The FAD assembly factor SdhE, a bacterial protein, poses a problem of mixed chemistry. At this site, its helices and a loop set a few aliphatic side chains among acids, arginines and glutamines, so a binder has to cover nonpolar surface while accommodating the polar groups around it.

Target sequence: MRADRAKVLWRCRRGIRELDSVLRPFAEDCYDELSPLEKTRLQTLLGCQDTQILDWVLGREIPDEEGLQSLVDSIIRYSQKSRLTGMV

Starting design, a 120-residue nanobody: EVQLVESGGGVVQPGGSLRLSCAASGFTFSKYVMYWYRQAAGIERELIARIAVNGRAWYVDSVKGRFTISRDNSENTMYLQMNSLRAEDTGLYYCAKVAEDRNVLVIYIWGQGTLVTVSS

Predicted structure:
Amino acid sequence: MRADRAKVLWRCRRGIRELDSVLRPFAEDCYDELSPLEKTRLQTLLGCQDTQILDWVLGREIPDEEGLQSLVDSIIRYSQKSRLTGMV
Amino acid sequence: EVQLVESGGGVVQPGGSLRLSCAASGFTFSKYVMYWYRQAAGIERELIARIAVNGRAWYVDSVKGRFTISRDNSENTMYLQMNSLRAEDTGLYYCAKVAEDRNVLVIYIWGQGTLVTVSS
């Protein structure tokens, strides 16, 4: 197990149901396939305050940085894709 | 019930213009970021623009300078002004918002789409 992956998975445990339900599955399933830039963006995202991340994933605000905007979109789409694919 | 209804699609020549509308109901429109996506045949839906609560916009590079997203919170309506249209802009255009499912699943909610065809 890589130390950076383990640290990211630990940091996804925010204790807020909405955040944990979208962050943990994304990190568990997708982290290893992310580019180095995308991995860095995820670590930056996880360094933000929970209220800010929550506003982003609930669609109440947009991150100022374009890379974070793209990452948040990927997180939301993964959550929806996983549920729809599993219903076949 | 959340509903999003797109309109304003049609057939135009290259270089032409169209204005799309997205009428929203069933939620507090003014409190949510709104999105435009498009889907060409055989391709996954592509995010092309989004607009924050305060009106700040973002665009994918392929439409920057040609498309303008806007919103009217008093009419619960989002717009997409599309100028200098190209054949590659042909597709089904959807508006979207993020919502929480009752199982705490965060998902996009979509309208039915409005068709834009750019052909000579």

All structures here were predicted, and every shift in binding came from a computational assessment of those structures rather than from measurement. Numbering is sequential along each chain and follows no antibody scheme. Each variant was made from the current lead, initially the starting design, and compared with it.

The first variant carried I107E in CDR3, where Ile107 had rested against the target's Gln80. With this change included, the binder was predicted to underperform the current lead. Glu107 could not be placed reliably, so its contacts were unknown. Plausibly, a charged group was a poor substitute for a nonpolar one lying against the target's helix.

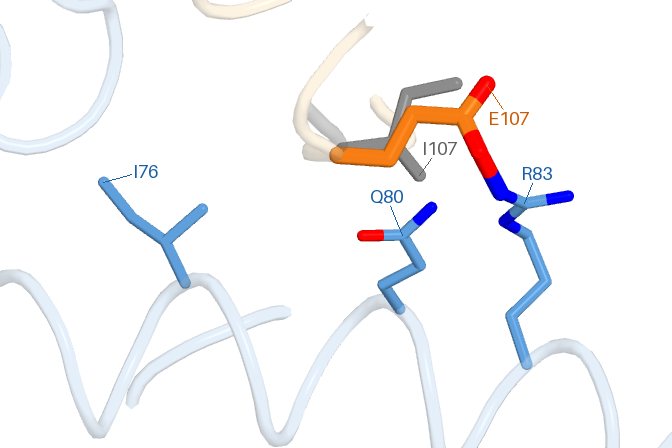
I107E near the target's Ile76, Gln80 and Arg83, with the old side chain in gray, the new one in orange and target residues in blue. Dashes in these pictures mark polar contacts in a single prediction; the text counts only contacts that most of the models share.

A52V in CDR2 came together with N103P in CDR3. Ala52 had sat against the target's Ile62, while Asn103 only grazed its Arg83. The pair was assessed as making predicted binding far worse, and no dependable arrangement of the complex emerged. Valine may have crowded Ile62, or proline may have distorted the loop, but the two effects could not be separated.

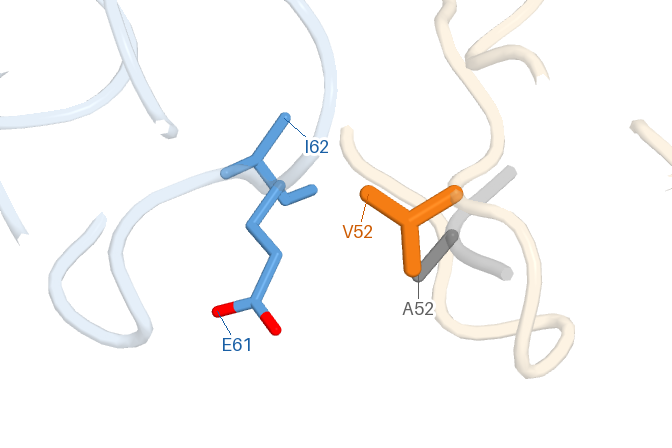
A52V beside the target's Glu61 and Ile62.

V104G removed a CDR3 side chain that had touched the target's Arg17, Glu18 and Ser21, at a position whose backbone hydrogen-bonded to Ser21. Applied to this binder, it yielded much tighter predicted binding, and the variant became the current lead. Gly104 just brushed Ser21. Elsewhere, the target's Asp73 gained a salt bridge with the binder's Arg50 and lost a hydrogen bond with the binder's Tyr37. Replacing a stiff, β-branched residue may have let the loop and the rest of the interface settle more comfortably.

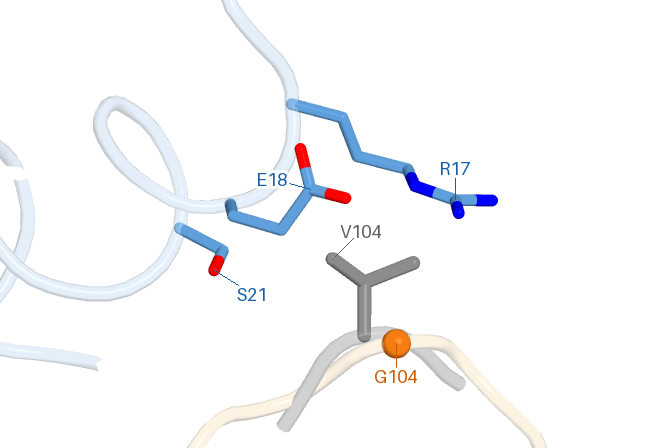
V104G with the target's Arg17, Glu18 and Ser21.

V98Y put an aromatic ring in CDR3 where Val98 had lain against the target's Leu58 and Gly59. In modelled binding, it made the binder far inferior to the current lead. The variant had no trustworthy pose. Since valine already reached the target's surface, there was probably too little room for tyrosine.

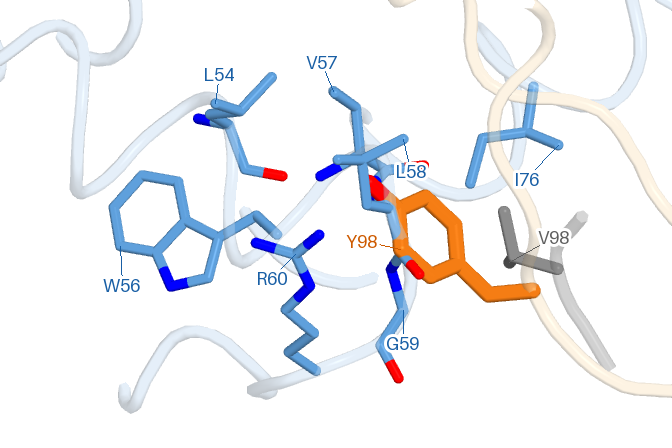
V98Y laid onto the earlier design's pose, near target residues including Val57, Leu58, Gly59 and Ile76.

V106M lengthened a CDR3 residue that had contacted the target's Val22 and Ile76 and hydrogen-bonded through its backbone to Ser79. For predicted binding, this was a large step backward, and the model could not settle on a bound arrangement. Methionine is also nonpolar, which suggested that this patch was sensitive to length and shape as well as hydrophobicity.

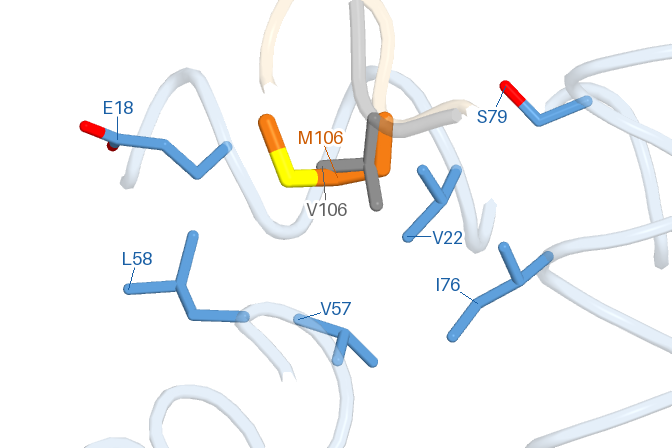
V106M among target residues including Val22, Val57, Ile76 and Ser79.

In CDR2, W58N replaced a tryptophan that had spread over the target's Ile62, Glu66 and Gln69. With asparagine there, the binder was expected to track the current lead closely, and the change was not kept. Asn58 touched only Gln69. The binder's Arg56 gained a hydrogen bond to the backbone of the target's Ile62, while its Tyr108 lost one to the target's Asp73. These shifts may have cancelled, and the large ring appeared dispensable.

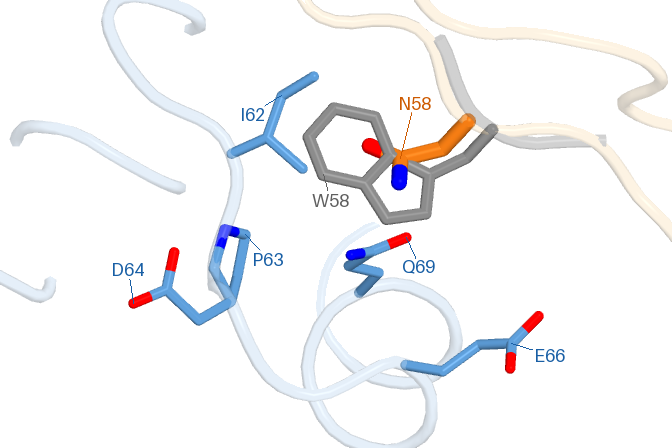
W58N with the target's Ile62, Pro63, Asp64, Glu66 and Gln69.

Y32K in CDR1 was paired with L105F in CDR3. Tyr32 had made glancing contact with the target's Leu58 and Gly59, and Leu105 had leaned on its Arg83. The computed verdict was that this variant bound far worse. Lys32 hydrogen-bonded to the Leu58 backbone, and Phe105 reached the target's Ser21 as well as Arg83, while the binder's Asp101 lost its contact with Arg83. These contacts did not readily explain so large a drop, and neither change was tested alone.

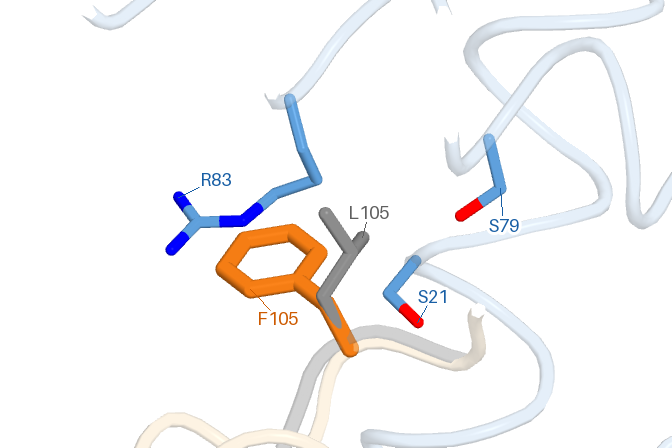
L105F beside the target's Ser21, Ser79 and Arg83.

V33W enlarged a CDR1 residue that had nestled along the target's loop from Gly59 to Ile62, with a hydrogen bond between its backbone and that of Gly59. The change yielded a much looser binder in the prediction, with no reliable placement on the target. Backbone pairing requires a close approach, which the bulky indole probably prevented.

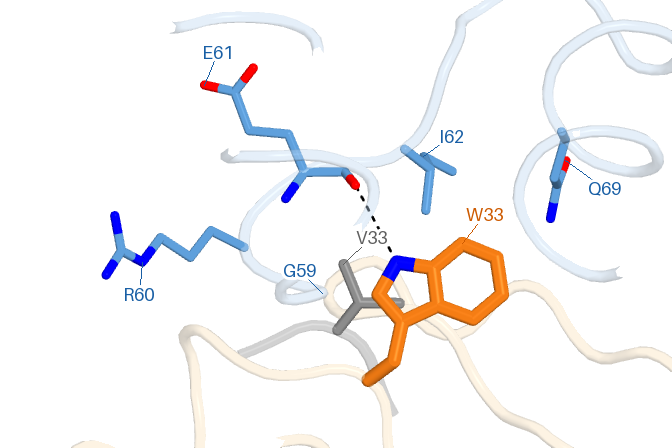
V33W with the target's Gly59, Arg60, Glu61, Ile62 and Gln69.

V106W returned to the binder's valine that lay against the target's Val22 and Ile76. Judged by computed binding, it left the binder far inferior to the current lead. No credible pose was available to supply new contacts. Taken with the methionine variant, the result suggested a nonpolar recess with room for only a compact side chain.

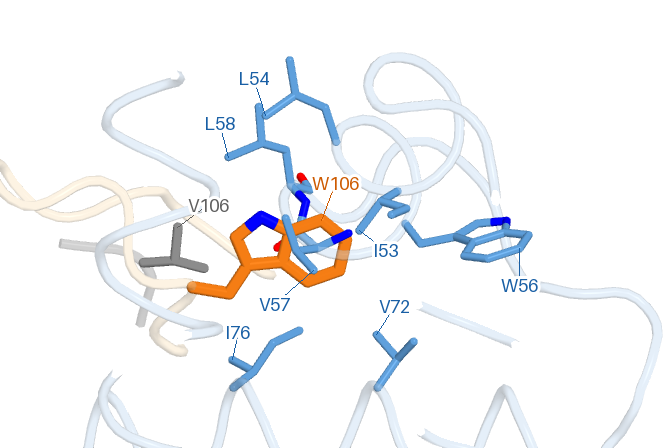
V106W laid onto the earlier design's pose, among target residues including Val57, Leu58, Val72 and Ile76.

Y108D altered a CDR3 tyrosine that had covered the target's Ile76 and Arg77, hydrogen-bonded to Asp73 and bonded to Gln80 through its backbone. In predicted binding it was a major setback, and the complex could not be modelled with confidence. Aspartate would remove the ring's broad contact and bring a negative charge near the target's Asp73, either of which could have contributed.

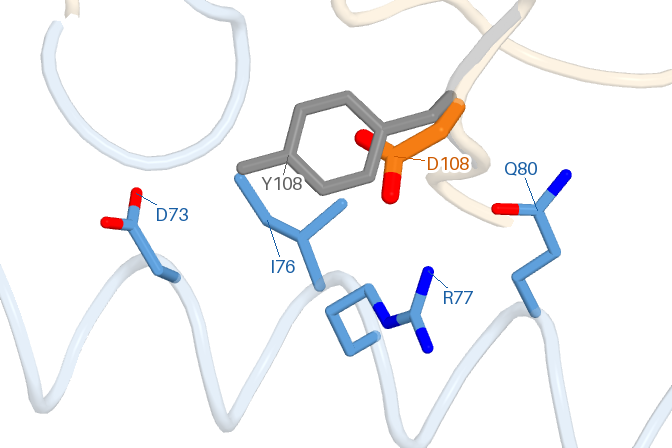
Y108D laid onto the earlier design's pose, with the target's Asp73, Ile76, Arg77 and Gln80.

E100V and I107F were made together in CDR3. Glu100 had touched the target's Leu58 and sat close to the like charge of its Glu18, while Ile107 had contacted its Gln80. With both included, the binder was predicted to outbind the current lead, and both were carried forward. Val100 only skimmed Glu18 and Leu58, and Phe107 lay across the target's Gln80 and Arg83, although the binder's Asp101 no longer packed against Arg83. Relief of charge repulsion and wider aromatic contact were both plausible causes, and neither could be credited alone.

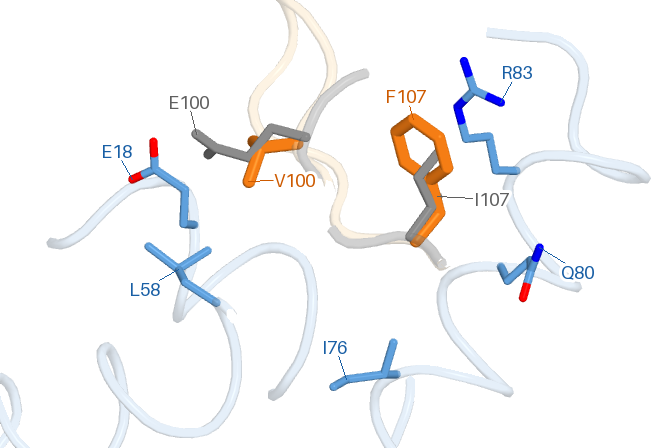
I107F and E100V with the target's Glu18, Leu58, Ile76, Gln80 and Arg83.

Y108R put a positive charge in place of the tyrosine, which in this lead rested on the target's Ile76 and Arg77 with a backbone hydrogen bond to Gln80. The prediction marked the variant as binding worse. Arg108 formed a salt bridge with the target's Asp73 and kept the Ile76 contact and backbone bond. However, it lost Arg77, and the binder's Trp110 came away from Gln80. The exposed ion pair apparently did not make up for the ring.

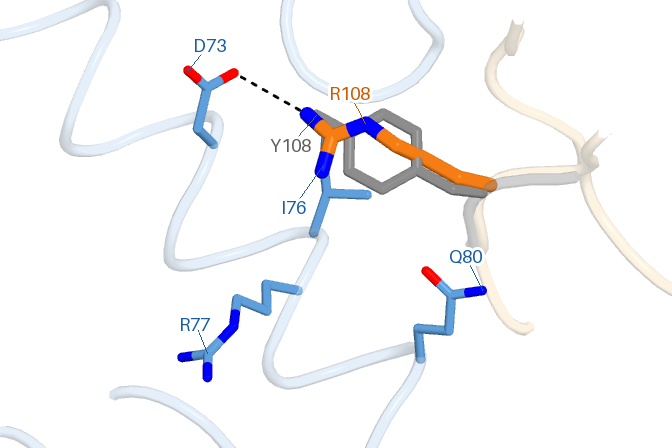
Y108R beside the target's Asp73, Ile76, Arg77 and Gln80.

G104Y was combined with F107S. Gly104 had offered a backbone hydrogen bond to the target's Ser21, and Phe107 had covered its Gln80 and Arg83. Together they yielded a binder computed to be about equivalent to the current lead, which stayed in place. Tyr104 kept the backbone bond, touched the target's Arg17 and Glu18, and hydrogen-bonded to Arg17. Ser107 touched Gln80 and hydrogen-bonded to Arg83, which lost its salt bridge with the binder's Asp101. Position 104 could evidently hold a large residue, though a gain at one position may have masked a loss at the other.

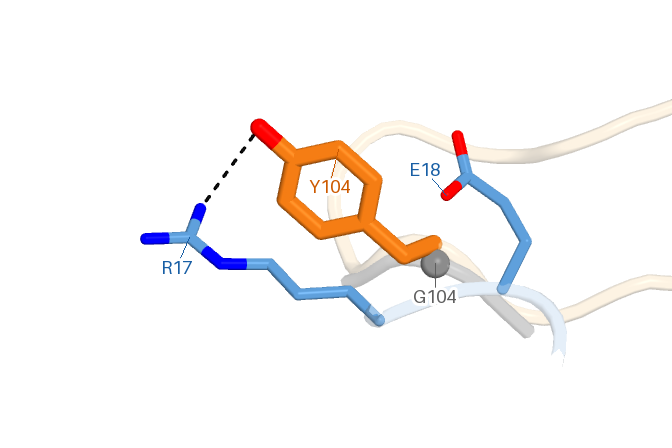
G104Y with the target's Arg17 and Glu18.

W58S revisited the CDR2 tryptophan, which now contacted the target's Ile62 and Gln69. In expected binding it made the binder superior to the current lead, and it was kept. Ser58 hydrogen-bonded to Gln69. The binder's Leu47 gained contact with the target's Asp73, and its Arg56 bonded to the Ile62 backbone. Against that, the binder's Asp61 neared the target's similarly charged Glu66, and its Val106 lost the target's Ile76. Asparagine had also allowed the Arg56 bond, without benefit, so serine's own hydrogen bond may have made the difference, though the two were tried in different leads.

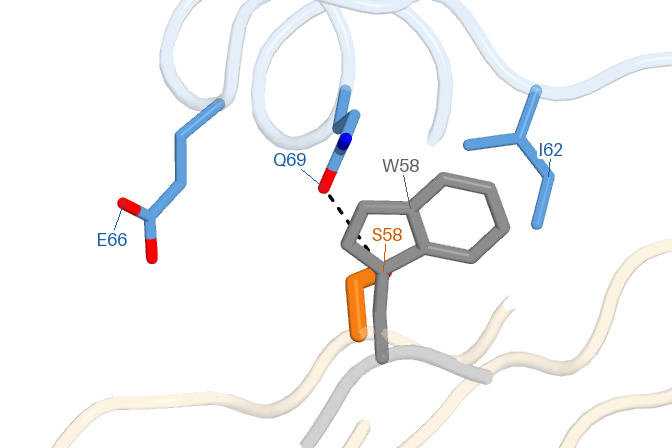
W58S with the target's Ile62, Glu66 and Gln69.

R102K exchanged one basic residue for another in CDR3, where Arg102 had hydrogen-bonded through its backbone to the target's Arg17. In modelled binding it was neither a gain nor a loss, and arginine was retained. Lys102 made the same bond, as might be expected of a contact that did not involve the side chain.

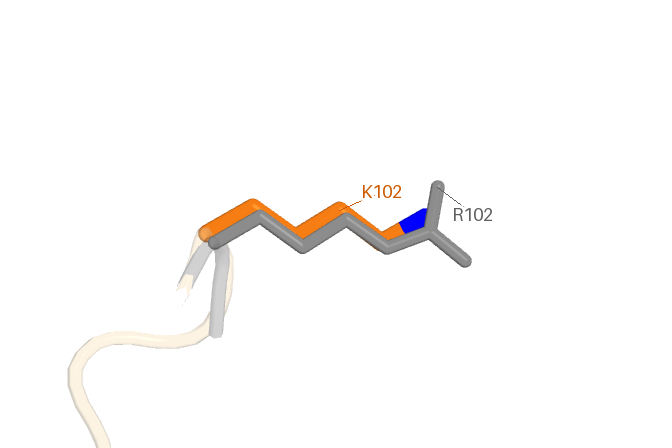
R102K, with no target residue close enough to be drawn.

A52W placed a large ring where Ala52 had met the target's Ile62. With it included, the binder was predicted to fall far short of the current lead. Trp52 still touched Ile62 and added a hydrogen bond to the target's Glu61. However, the binder's Arg56 lost its bond to the Ile62 backbone, and its Leu47 and Tyr108 lost their packing against the target's Asp73 and Gln80, respectively. Such scattered losses suggested that the ring had levered the binder out of position.

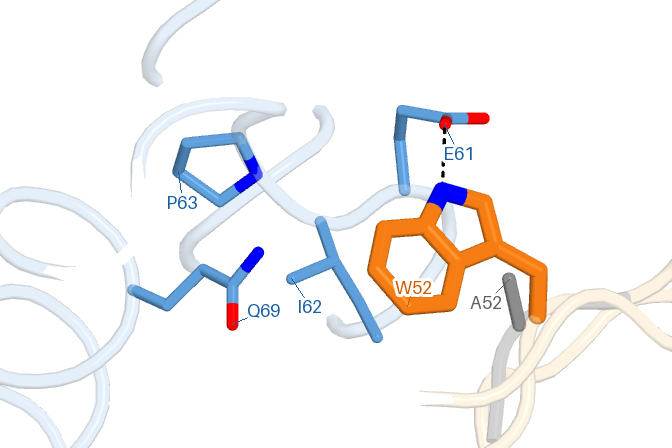
A52W with the target's Glu61, Ile62, Pro63 and Gln69.

D101N and L105T changed two CDR3 partners of the target's Arg83, which had formed a salt bridge with Asp101 and lain against Leu105. For predicted binding, the pair was a step backward. Asn101 had no steady contact with the target, while Thr105 still touched Arg83. The binder's Arg102 also lost its backbone bond to the target's Arg17, and its Tyr108 stopped packing against Gln80. Losing the salt bridge was a likely cause, but the threonine could have contributed.

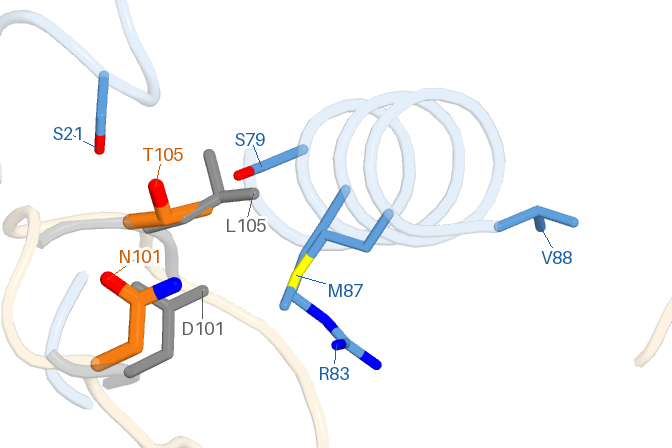
L105T and D101N near target residues including Ser21, Ser79 and Arg83.

The best design overall carried W58S, E100V, V104G and I107F. It was predicted to bind far better than the start, and its interface was modelled with confidence.

Final sequence: EVQLVESGGGVVQPGGSLRLSCAASGFTFSKYVMYWYRQAAGIERELIARIAVNGRASYVDSVKGRFTISRDNSENTMYLQMNSLRAEDTGLYYCAKVAVDRNGLVFYIWGQGTLVTVSS

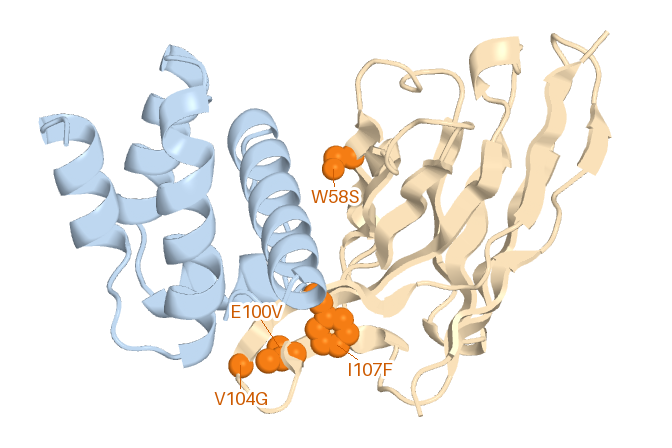
The whole final complex, with the target in pale blue, the binder in pale orange and the side chains that differ from the start as orange spheres.

The predictions favored compact nonpolar side chains where the binder approached SdhE closely: Val33 and Ala52 against the target's loop around Ile62, Val98 against its Leu58 and Gly59, and Val106 against its Val22. Aromatic rings suited the target helix bearing Ile76, Arg77 and Gln80, most clearly the binder's Tyr108 and, with less certainty, Phe107. Around these, the preferred design paired opposite charges, matching the binder's Arg50, Arg56, Lys64 and Asp101 with the target's Asp73, Asp64, Glu66 and Arg83, respectively.

Elsewhere on the binder, the predictions favored a small hydrogen-bonding serine at 58, glycine over valine at 104, and possibly a neutral residue at 100, while 102 accepted either arginine or lysine. They argued against extra bulk at 33, 52, 98 and 106, an acid at 107, and either charge in place of the ring at 108. A new hydrogen bond or salt bridge was no assurance of better predicted binding when established packing was lost along with it.